Scientist: The target is protein-N(pi)-phosphohistidine--D-fructose phosphotransferase from Endozoicomonas: MNIIAVTACSTGIAETYMAAEVLERCARTRGHSIKVETQGALGIMDKLSSQDIASADIAILTNDIAINGDDRFKGIKTFHVSISDILESPQDIMSEINSEP

The starting antibody Fv, with VH and VL each numbered sequentially, is: VH: QITLKESGPTLVKPTQTLTLTCTFSGFSLSPSTTTVSWIRQPPGKALEWLASINRKDVKYNNPSLKSRLTVTKDTSKNQVVLTMTNMDPVDTATYYCARTSRLISPDSQAMVWGQGTLVTVSS VL: DIQMTQSPSSLSTSVGDRVTITCRASQGVYLDLAWYQQKPGKAPKLLIYGGYYLQSGVASRFSGSGSGTDFTFTISSLQPEDVATYFCQQYLNYPWTFGQGTKLEIK

The two are predicted to dock like this:
Amino acid sequence: MNIIAVTACSTGIAETYMAAEVLERCARTRGHSIKVETQGALGIMDKLSSQDIASADIAILTNDIAINGDDRFKGIKTFHVSISDILESPQDIMSEINSEP
Amino acid sequence: QITLKESGPTLVKPTQTLTLTCTFSGFSLSPSTTTVSWIRQPPGKALEWLASINRKDVKYNNPSLKSRLTVTKDTSKNQVVLTMTNMDPVDTATYYCARTSRLISPDSQAMVWGQGTLVTVSS
Amino acid sequence: DIQMTQSPSSLSTSVGDRVTITCRASQGVYLDLAWYQQKPGKAPKLLIYGGYYLQSGVASRFSGSGSGTDFTFTISSLQPEDVATYFCQQYLNYPWTFGQGTKLEIK
């Protein structure tokens, strides 16, 4: 499936980027395509394009703090998760997004 | 369309066991992202969460009521059953079942409630 | 357990006015917070989930903001059909806990 994600965190700059890397690794290991936008202390990086969003099957959105540009995702399936859950249980997240029809 | 409906007795005597059934449609408990919960509301008071159950029979019970509560499921009938022992007049409330999911589709709700059923505990 | 405290407990205001209700959690709940509307004799209706996401089919005059411990629910322009009790819920940890509610009336 085509996955997009946004990671954002107020408490740890490194955790935002670590969560992005973990999601990328786990999704690609399962044969998914993935693009992750990070919203951290360095600003928005790897910003999702309109085409990325239009082609996506699901958006993984972190819920630690409000993400910038949440309106972009109104038309697609979303999965809401904390950064700590991503870092600690990434395989469970990948299994959960595949378990819905 | 997701719907849930609570059924069971509306009048129970003190010390009896209450059994309520939540019958639902439009989803199943097979996905790990889906949870069915029981929540009650005494007349004029705040909502109180009772118990939750998911696909793996992972059960969470309100600690203040833990020994009195049992939640089971029957996936073949799309049902979740709450059993509450040793009923008391203070347990008089509207009992709701509700469905939650961490996976949200554009046309669905993150949490859907049944209409509720009033259970009165009195002699 | 995470206690949820709402303010105010009741509010009386006029059609067209802006309404603000606050909810404070005794511990941080990130954005695992929902806002509900409940009319007498009816089940709660979900308005806002994830602290600020508007539930599908809910009017755009409703909004939520905040994170962690302090959350705000807003009705931008009060309508007659908005007379109800409103309450928050945290769903980060079991037991799930609910605010005591805010009764909203029209003058």
């Amino acid at each position: 499936m085509n996955i997009i994600a946004v990671t954002a965190c107020s408490t740890g700059i490194a955790e935002t980027y670590m969560a992005a890397e973990v999601l990328e690794r786990c999704a690609r290991t399962r044969g998914h395509s993935i693009k992750v936008e990070t919203q951290g202390a360095l600003g928005i990086m790897d910003k999702l394009s309109s085409q990325d969003i239009a082609s996506a099957d699901i958006a993984i959105l972190t819920n630690d703090i409000a993400i910038n540009g949440d309106d972009r995702f109104k038309g697609i399936k979303t999965f809401h998760v904390s950064i700590s859950d991503i870092l600690e249980s990434p395989q469970d997240i990948m299994s959960e997004i595949n378990s819905e029809p | 369309q997701i719907t849930l409906k609570e059924s069971g007795p509306t009048l129970v005597k003190p010390t009896q066991t209450l059994t309520l059934t939540c019958t639902f449609s439009g989803f199943s408990l097979s996905p790990s992202t889906t949870t069915v919960s029981w929540i009650r509301q005494p007349p004029g008071k705040a909502l109180e969460w009772l118990a939750s159950i998911n696909r793996k029979d992972v059960k969470y019970n309100n600690p203040s009521l833990k020994s009195r509560l049992t939640v089971t499921k029957d996936t073949s009938k799309n049902q979740v059953v709450l059993t509450m022992t040793n009923m008391d007049p203070v347990d008089t409330a509207t009992y709701y079942c509700a469905r939650t999911s961490r996976l949200i589709s554009p046309d669905s709700q993150a949490m859907v409630w049944g209409q509720g059923t009033l259970v009165t505990v009195s002699s | 357990d995470i206690q949820m405290t709402q303010s105010p407990s009741s509010l009386s205001t006029s059609v067209g006015d802006r309404v603000t209700i606050t909810c404070r959690a005794s511990q941080g709940v990130y954005l695992d917070l929902a806002w509900y509307q409940q009319k007498p004799g009816k089940a709660p209706k979900l308005l806002i989930y994830g602290g600020y996401y508007l539930q599908s089919g809910v009017a755009s005059r409703f909004s939520g903001s905040g994170s962690g411990t302090d959350f705000t629910f807003t009705i931008s322009s009060l309508q007659p059909e908005d007379v109800a009790t409103y309450f928050c819920q945290q769903y980060l940890n079991y037991p799930w806990t609910f605010g005591q509610g805010t009764k909203l009336e029209i003058k």

Colleague: Every structure and outcome here is a computed prediction, not a measurement.

Scientist: The first variant has VH T33K and R55L. The threonine rests against target E96, and the arginine has no steady partner. What is the expected effect on binding?

Colleague: It is expected to enhance binding greatly, and becomes the baseline. VH K33 touches target E96 and S99, VH L55 meets E96, and VH K56 gains a salt bridge to target D92, although VH P31 and L103 lose target E100. Lysine plausibly suits this acidic patch, but neither edit can be credited alone.

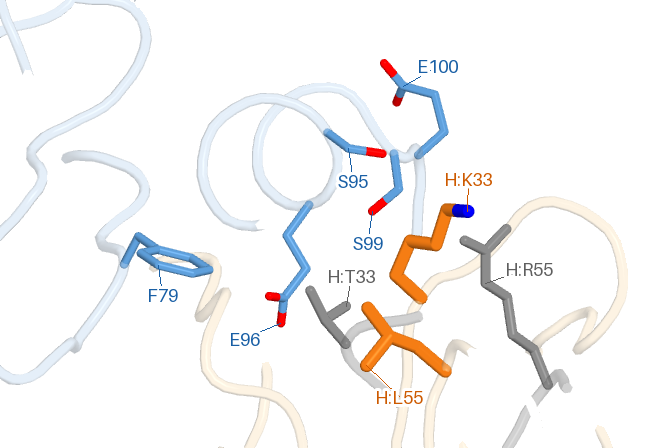
VH T33K and R55L near target S95, E96 and S99, with old side chains gray, new ones orange and target residues blue. These views use one predicted model apiece and draw its polar contacts as dashes; only those that persist from model to model count as bonds in the text.

Scientist: VH P31 now just grazes target S99. Would P31K bind more weakly than the baseline, or more strongly?

Colleague: More strongly, by prediction, so it is carried forward. The lysine lies against target E100, and probably benefits from that residue's negative charge.

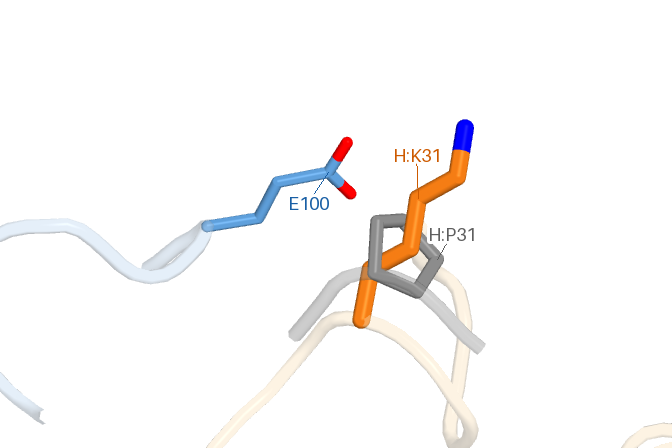
VH P31K beside target E100.

Scientist: VH R102 forms salt bridges with target D85 and E96, touches F79 and H80, and shares a backbone hydrogen bond with H80. Is R102Y worth pursuing?

Colleague: No, predicted binding is far worse, and the variant cannot be placed reliably on the target. Neutral tyrosine cannot form those salt bridges, which is the likely cost.

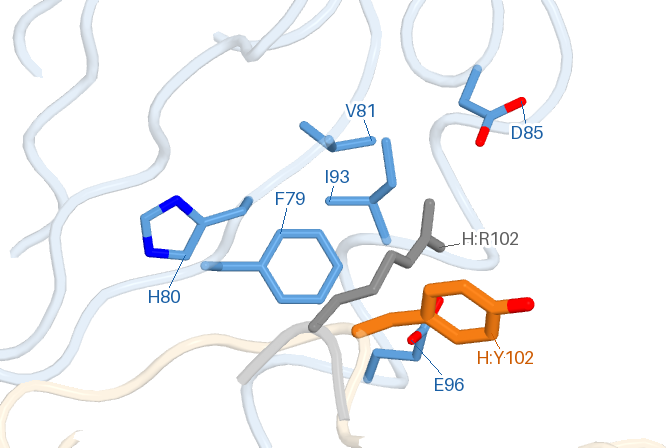
VH R102Y laid onto the baseline pose, near target F79, H80, D85 and E96.

Scientist: VH I104 bonds backbone to backbone with target T78 and touches H80, while VL Y53 contacts target D70 and H80. What should VH I104T with VL Y53R do?

Colleague: They are expected to diminish binding, so neither stays. VH T104 keeps the backbone bond and adds hydrogen bonds to target T78 and H80. VL R53 forms a salt bridge with target D70 and still touches H80. These polar contacts may not repay the cost of shedding water.

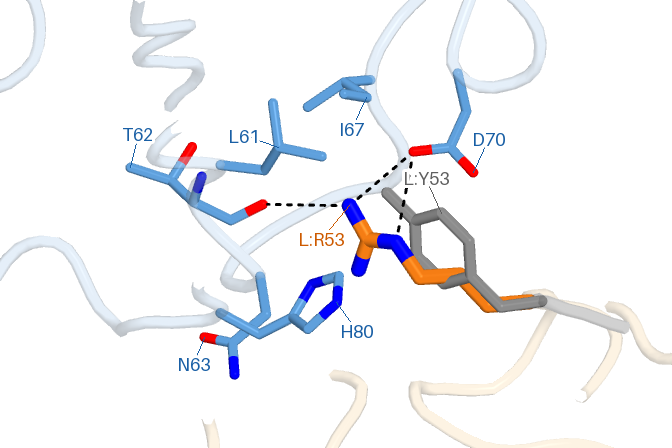
VL Y53R near target I67, D70 and H80.

Scientist: VH K31T and R102G replace the lysine against target E100 and the arginine bridging target D85 and E96. Weaker or stronger?

Colleague: Much weaker, the prediction says, with no dependable bound structure. Losing the arginine's salt bridges is a plausible cause, though the lysine edit may contribute.

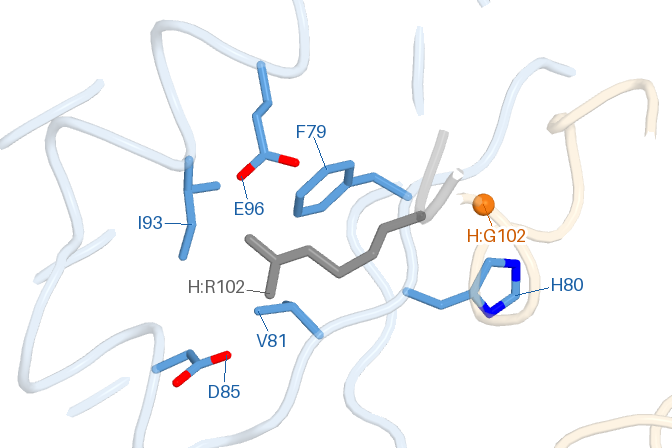
VH R102G laid onto the baseline pose, near target F79, D85 and E96.

Scientist: VH K33 contacts target E96 and S99, and VH I104 contacts target T78 and H80. Is K33A with I104F worth pursuing?

Colleague: No, modelled binding is far worse. VH A33 makes a backbone hydrogen bond to target S99 but loses E96. VH F104 keeps the old contacts, and VL L31 gains a backbone bond with target N63. The missing charge or the bulky ring could be responsible.

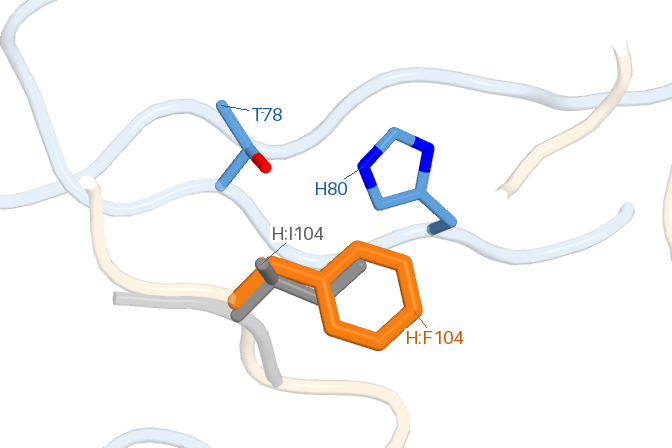
VH I104F beside target T78 and H80.

Scientist: VH S105 sits against target P101. What effect is expected from S105Q?

Colleague: Essentially none, so the baseline stands. Glutamine reaches target K77 as well as P101, but the added contact brings no evident benefit.

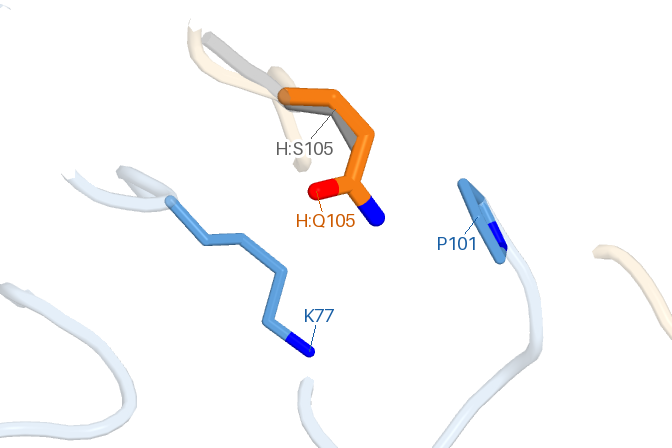
VH S105Q beside target K77 and P101.

Scientist: VH K56, in CDR-H2, pairs with target D92. Would K56Y weaken or strengthen binding?

Colleague: It is predicted to weaken it sharply. Tyrosine finds no lasting contact, and the binder shifts on the target. That suggests the salt bridge helps hold it in position, and the lysine stays.

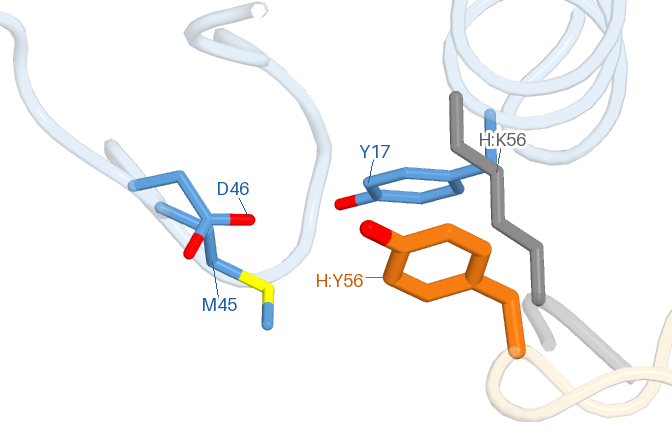
VH K56Y, with the baseline laid onto the variant's pose and target Y17, M45 and D46 drawn.

Scientist: VH I104 contacts target T78 and H80, while VL D32 only brushes target N63. Is VH I104V with VL D32Q worth pursuing?

Colleague: Yes, it is predicted to bind better, and both edits join the baseline. VH V104 keeps the backbone bond to target T78 but leaves H80. VL Q32 still only brushes target N63, while VL L31 gains a backbone bond with it. That bond also appears with VH K33A and I104F, so the contacts don't clearly explain the gain.

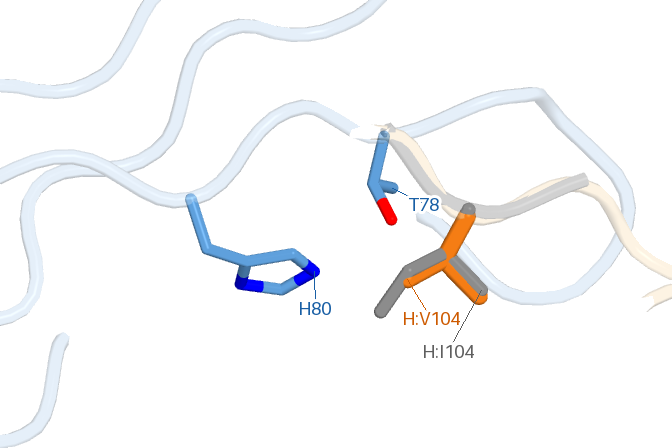
VH I104V beside target T78 and H80.

Scientist: Besides that backbone bond, VL L31 nestles against target N63, I65 and A66. What should L31Y do?

Colleague: It is expected to diminish binding greatly. Tyrosine hydrogen-bonds to target D71 and touches K74 in a shifted pose. VL Y30 and Y52 gain contacts, but VH K31, K33 and K56 all lose their acidic partners. The ring is probably too large for leucine's place.

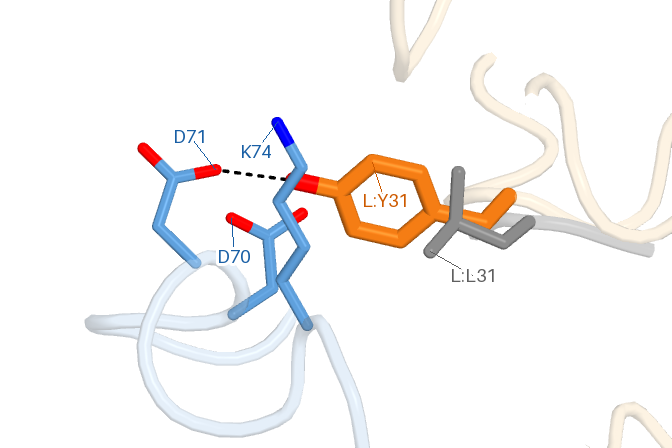
VL L31Y near target D70, D71 and K74, with the baseline laid onto the variant's pose.

Scientist: VH S105 still touches target P101. Would S105Y be weaker or stronger?

Colleague: Probably neither; predicted binding is roughly equal, so serine stays. Tyrosine contacts target K77 and P101, VH V104 picks up target H80, and VH L103 loses P101. This position seems to accept larger residues without rewarding them.

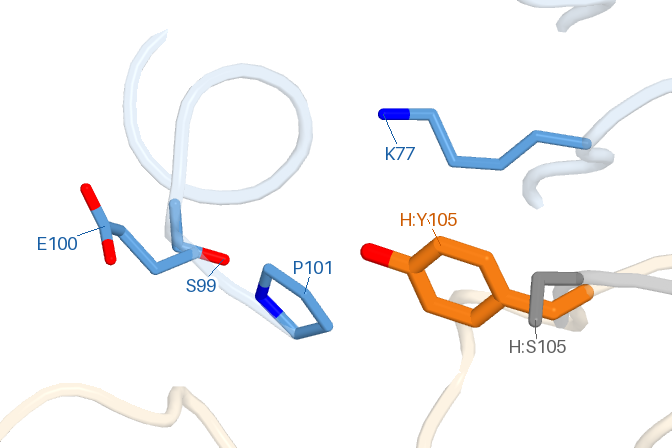
VH S105Y near target K77, E100 and P101.

Scientist: VH R102 bridges target D85 and E96, and VH V104 bonds to the backbone of target T78. Is R102G with V104I worth pursuing?

Colleague: No, computed binding is far worse, and no trustworthy pose emerges. Isoleucine fits in earlier baselines, so suspicion falls mainly on removing the arginine.

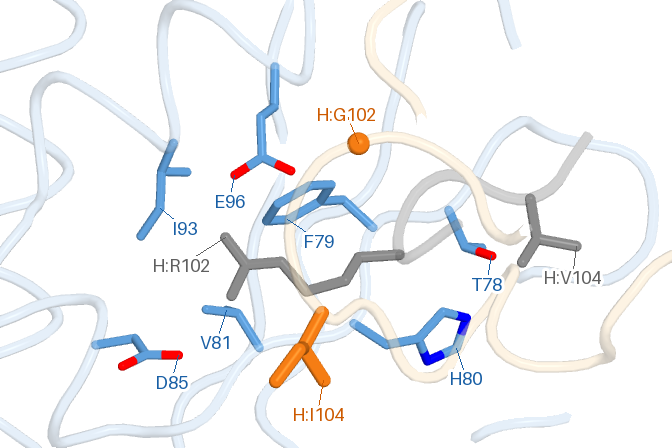
VH R102G and V104I laid onto the baseline pose, near target T78, H80, D85 and E96.

Scientist: VH L103 lies against target K77, F79 and P101, and VL Y30 against target D64. What is expected from VH L103Y with VL Y30N?

Colleague: A large drop in predicted binding. VH Y103 touches target I58, K77 and E100 and hydrogen-bonds to K77, but gives up F79 and P101. VL N30 merely skims target N63 and D64. VH K31 and P106 also lose target E100 and I76, respectively. The larger ring may unsettle CDR-H3, though the VL edit could matter too.

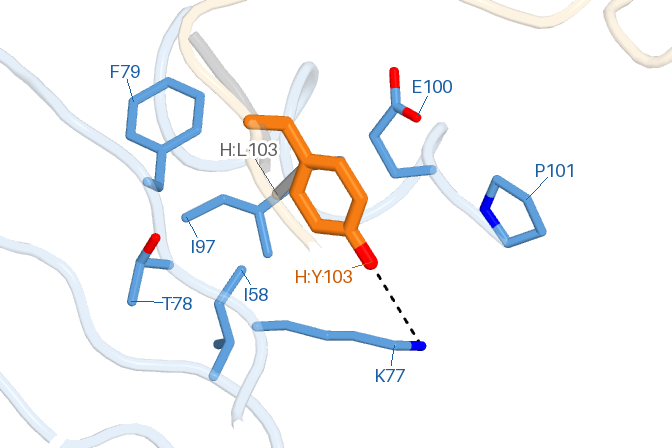
VH L103Y among target I58, K77, F79 and E100.

Scientist: VL L31E replaces the leucine against target N63, I65 and A66. Weaker or stronger?

Colleague: Far weaker, by prediction. The glutamate ends up near target D70, another negative charge, and the binder moves. Despite some new contacts, including with target S95, VH K31, K33 and K56 again lose their acidic partners. Repulsion and lost hydrophobic packing are both likely costs.

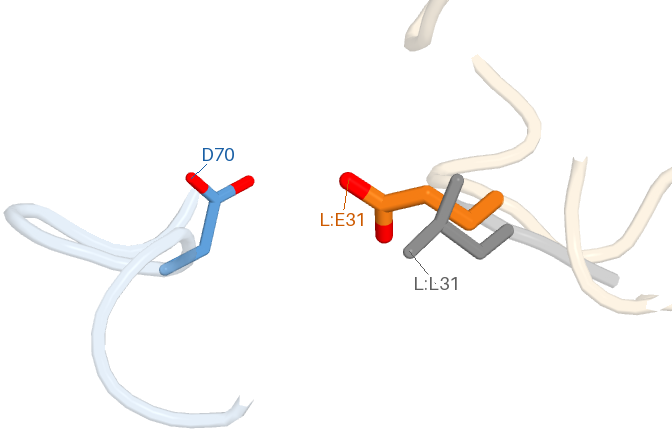
VL L31E near target D70, with the baseline laid onto the variant's pose.

Scientist: What about VL Y30S with L31V, changing the tyrosine on target D64 and that same leucine? Is it worth pursuing?

Colleague: Not for binding, which is predicted to be about unchanged, so the baseline stands. VL S30 keeps target D64 and hydrogen-bonds to the N63 backbone. VL V31 touches target N63 and I65 but loses A66 and the backbone bond. VL Q32 and Y53 gain contacts with target N63 and L61, respectively, so gains may offset losses.

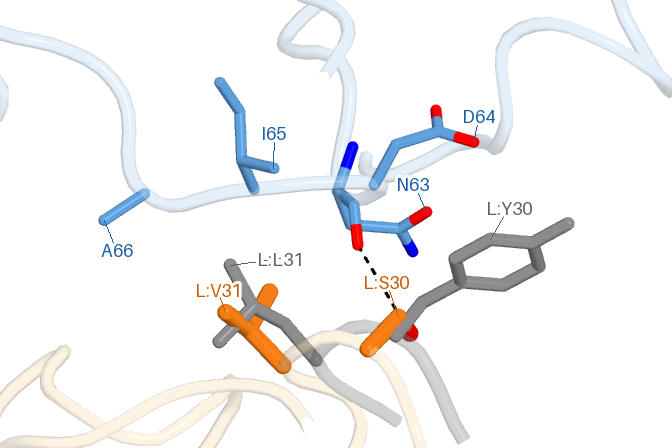
VL Y30S and L31V beside target N63, D64, I65 and A66.

Scientist: VH R102 pairs with target D85 and E96, and VL Y53 rests on target D70 and H80. What should VH R102H with VL Y53L do?

Colleague: They are expected to diminish binding greatly, and the pose is too uncertain to read contacts from. Histidine is shorter and mostly neutral, so it probably cannot bridge those acids. The VL edit's share is unknown.

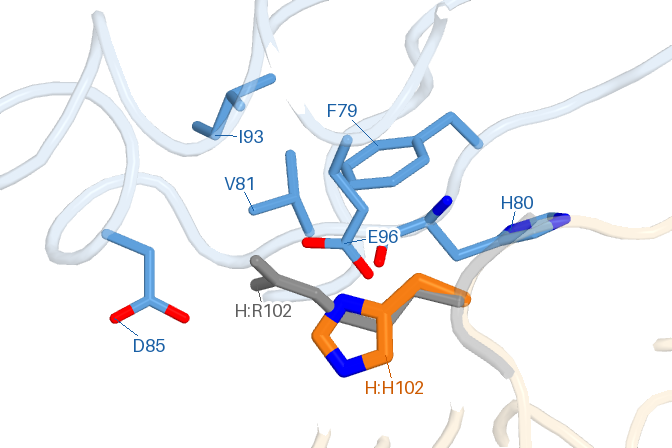
VH R102H near target F79, H80, D85 and E96.

Scientist: VH R102K changes that same arginine, and VH P106V replaces a proline against target G75 and I76. Together, weaker or stronger?

Colleague: Much weaker in the prediction, again without a reliable placement. Lysine keeps the charge but may lack the reach and hydrogen-bonding geometry needed. Losing proline could also loosen the loop.

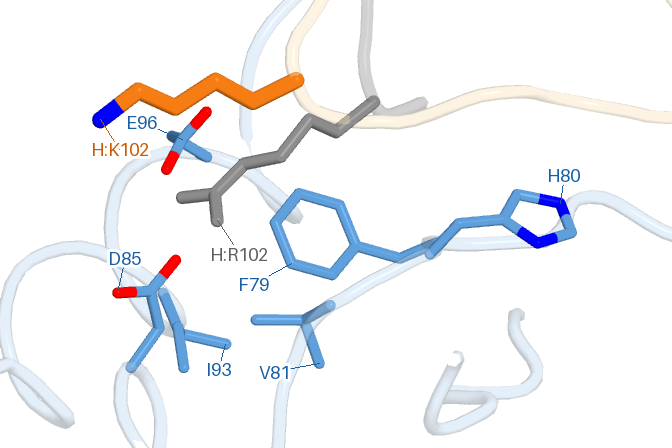
VH R102K laid onto the baseline pose, near target F79, D85 and E96.

Scientist: Which design comes out best overall?

Colleague: The one with VH P31K, T33K, R55L and I104V plus VL D32Q. It has a confidently modelled interface and is predicted to bind far better than the start.

Its sequence is: VH: QITLKESGPTLVKPTQTLTLTCTFSGFSLSKSKTTVSWIRQPPGKALEWLASINLKDVKYNNPSLKSRLTVTKDTSKNQVVLTMTNMDPVDTATYYCARTSRLVSPDSQAMVWGQGTLVTVSS VL: DIQMTQSPSSLSTSVGDRVTITCRASQGVYLQLAWYQQKPGKAPKLLIYGGYYLQSGVASRFSGSGSGTDFTFTISSLQPEDVATYFCQQYLNYPWTFGQGTKLEIK

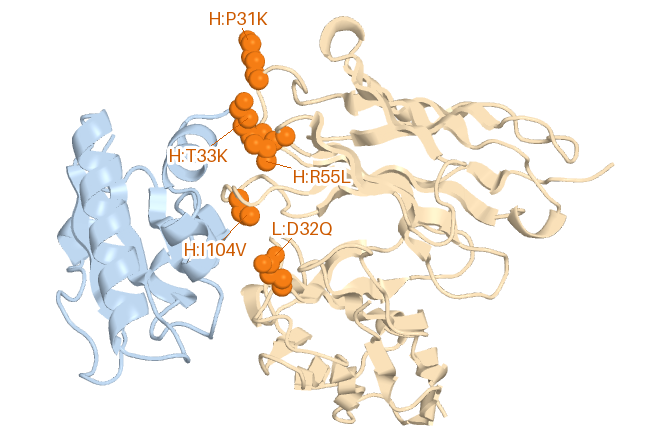
The final complex, with the target pale blue, the binder pale orange and side chains that differ from the start as orange spheres.

Scientist: What does this target want from a binder?

Colleague: The predictions favor positive side chains facing its acidic residues: arginine at VH 102 for target D85 and E96, and lysines at VH 31 and 56 for target E100 and D92. VH K33, against target E96, fits that pattern, though it is never edited alone.

They also favor CDR-H3 backbone bonds to target T78 and H80, with modest aliphatic residues at VH 103 and 104, judging from paired edits. VH 105 is tolerant. At VL 31, leucine suits the surface around target I65, as does valine when paired with VL S30.

They argue against replacing VH R102, putting tyrosine at VH 56, or putting tyrosine or glutamate at VL 31. Extra contacts alone do not ensure better predicted binding.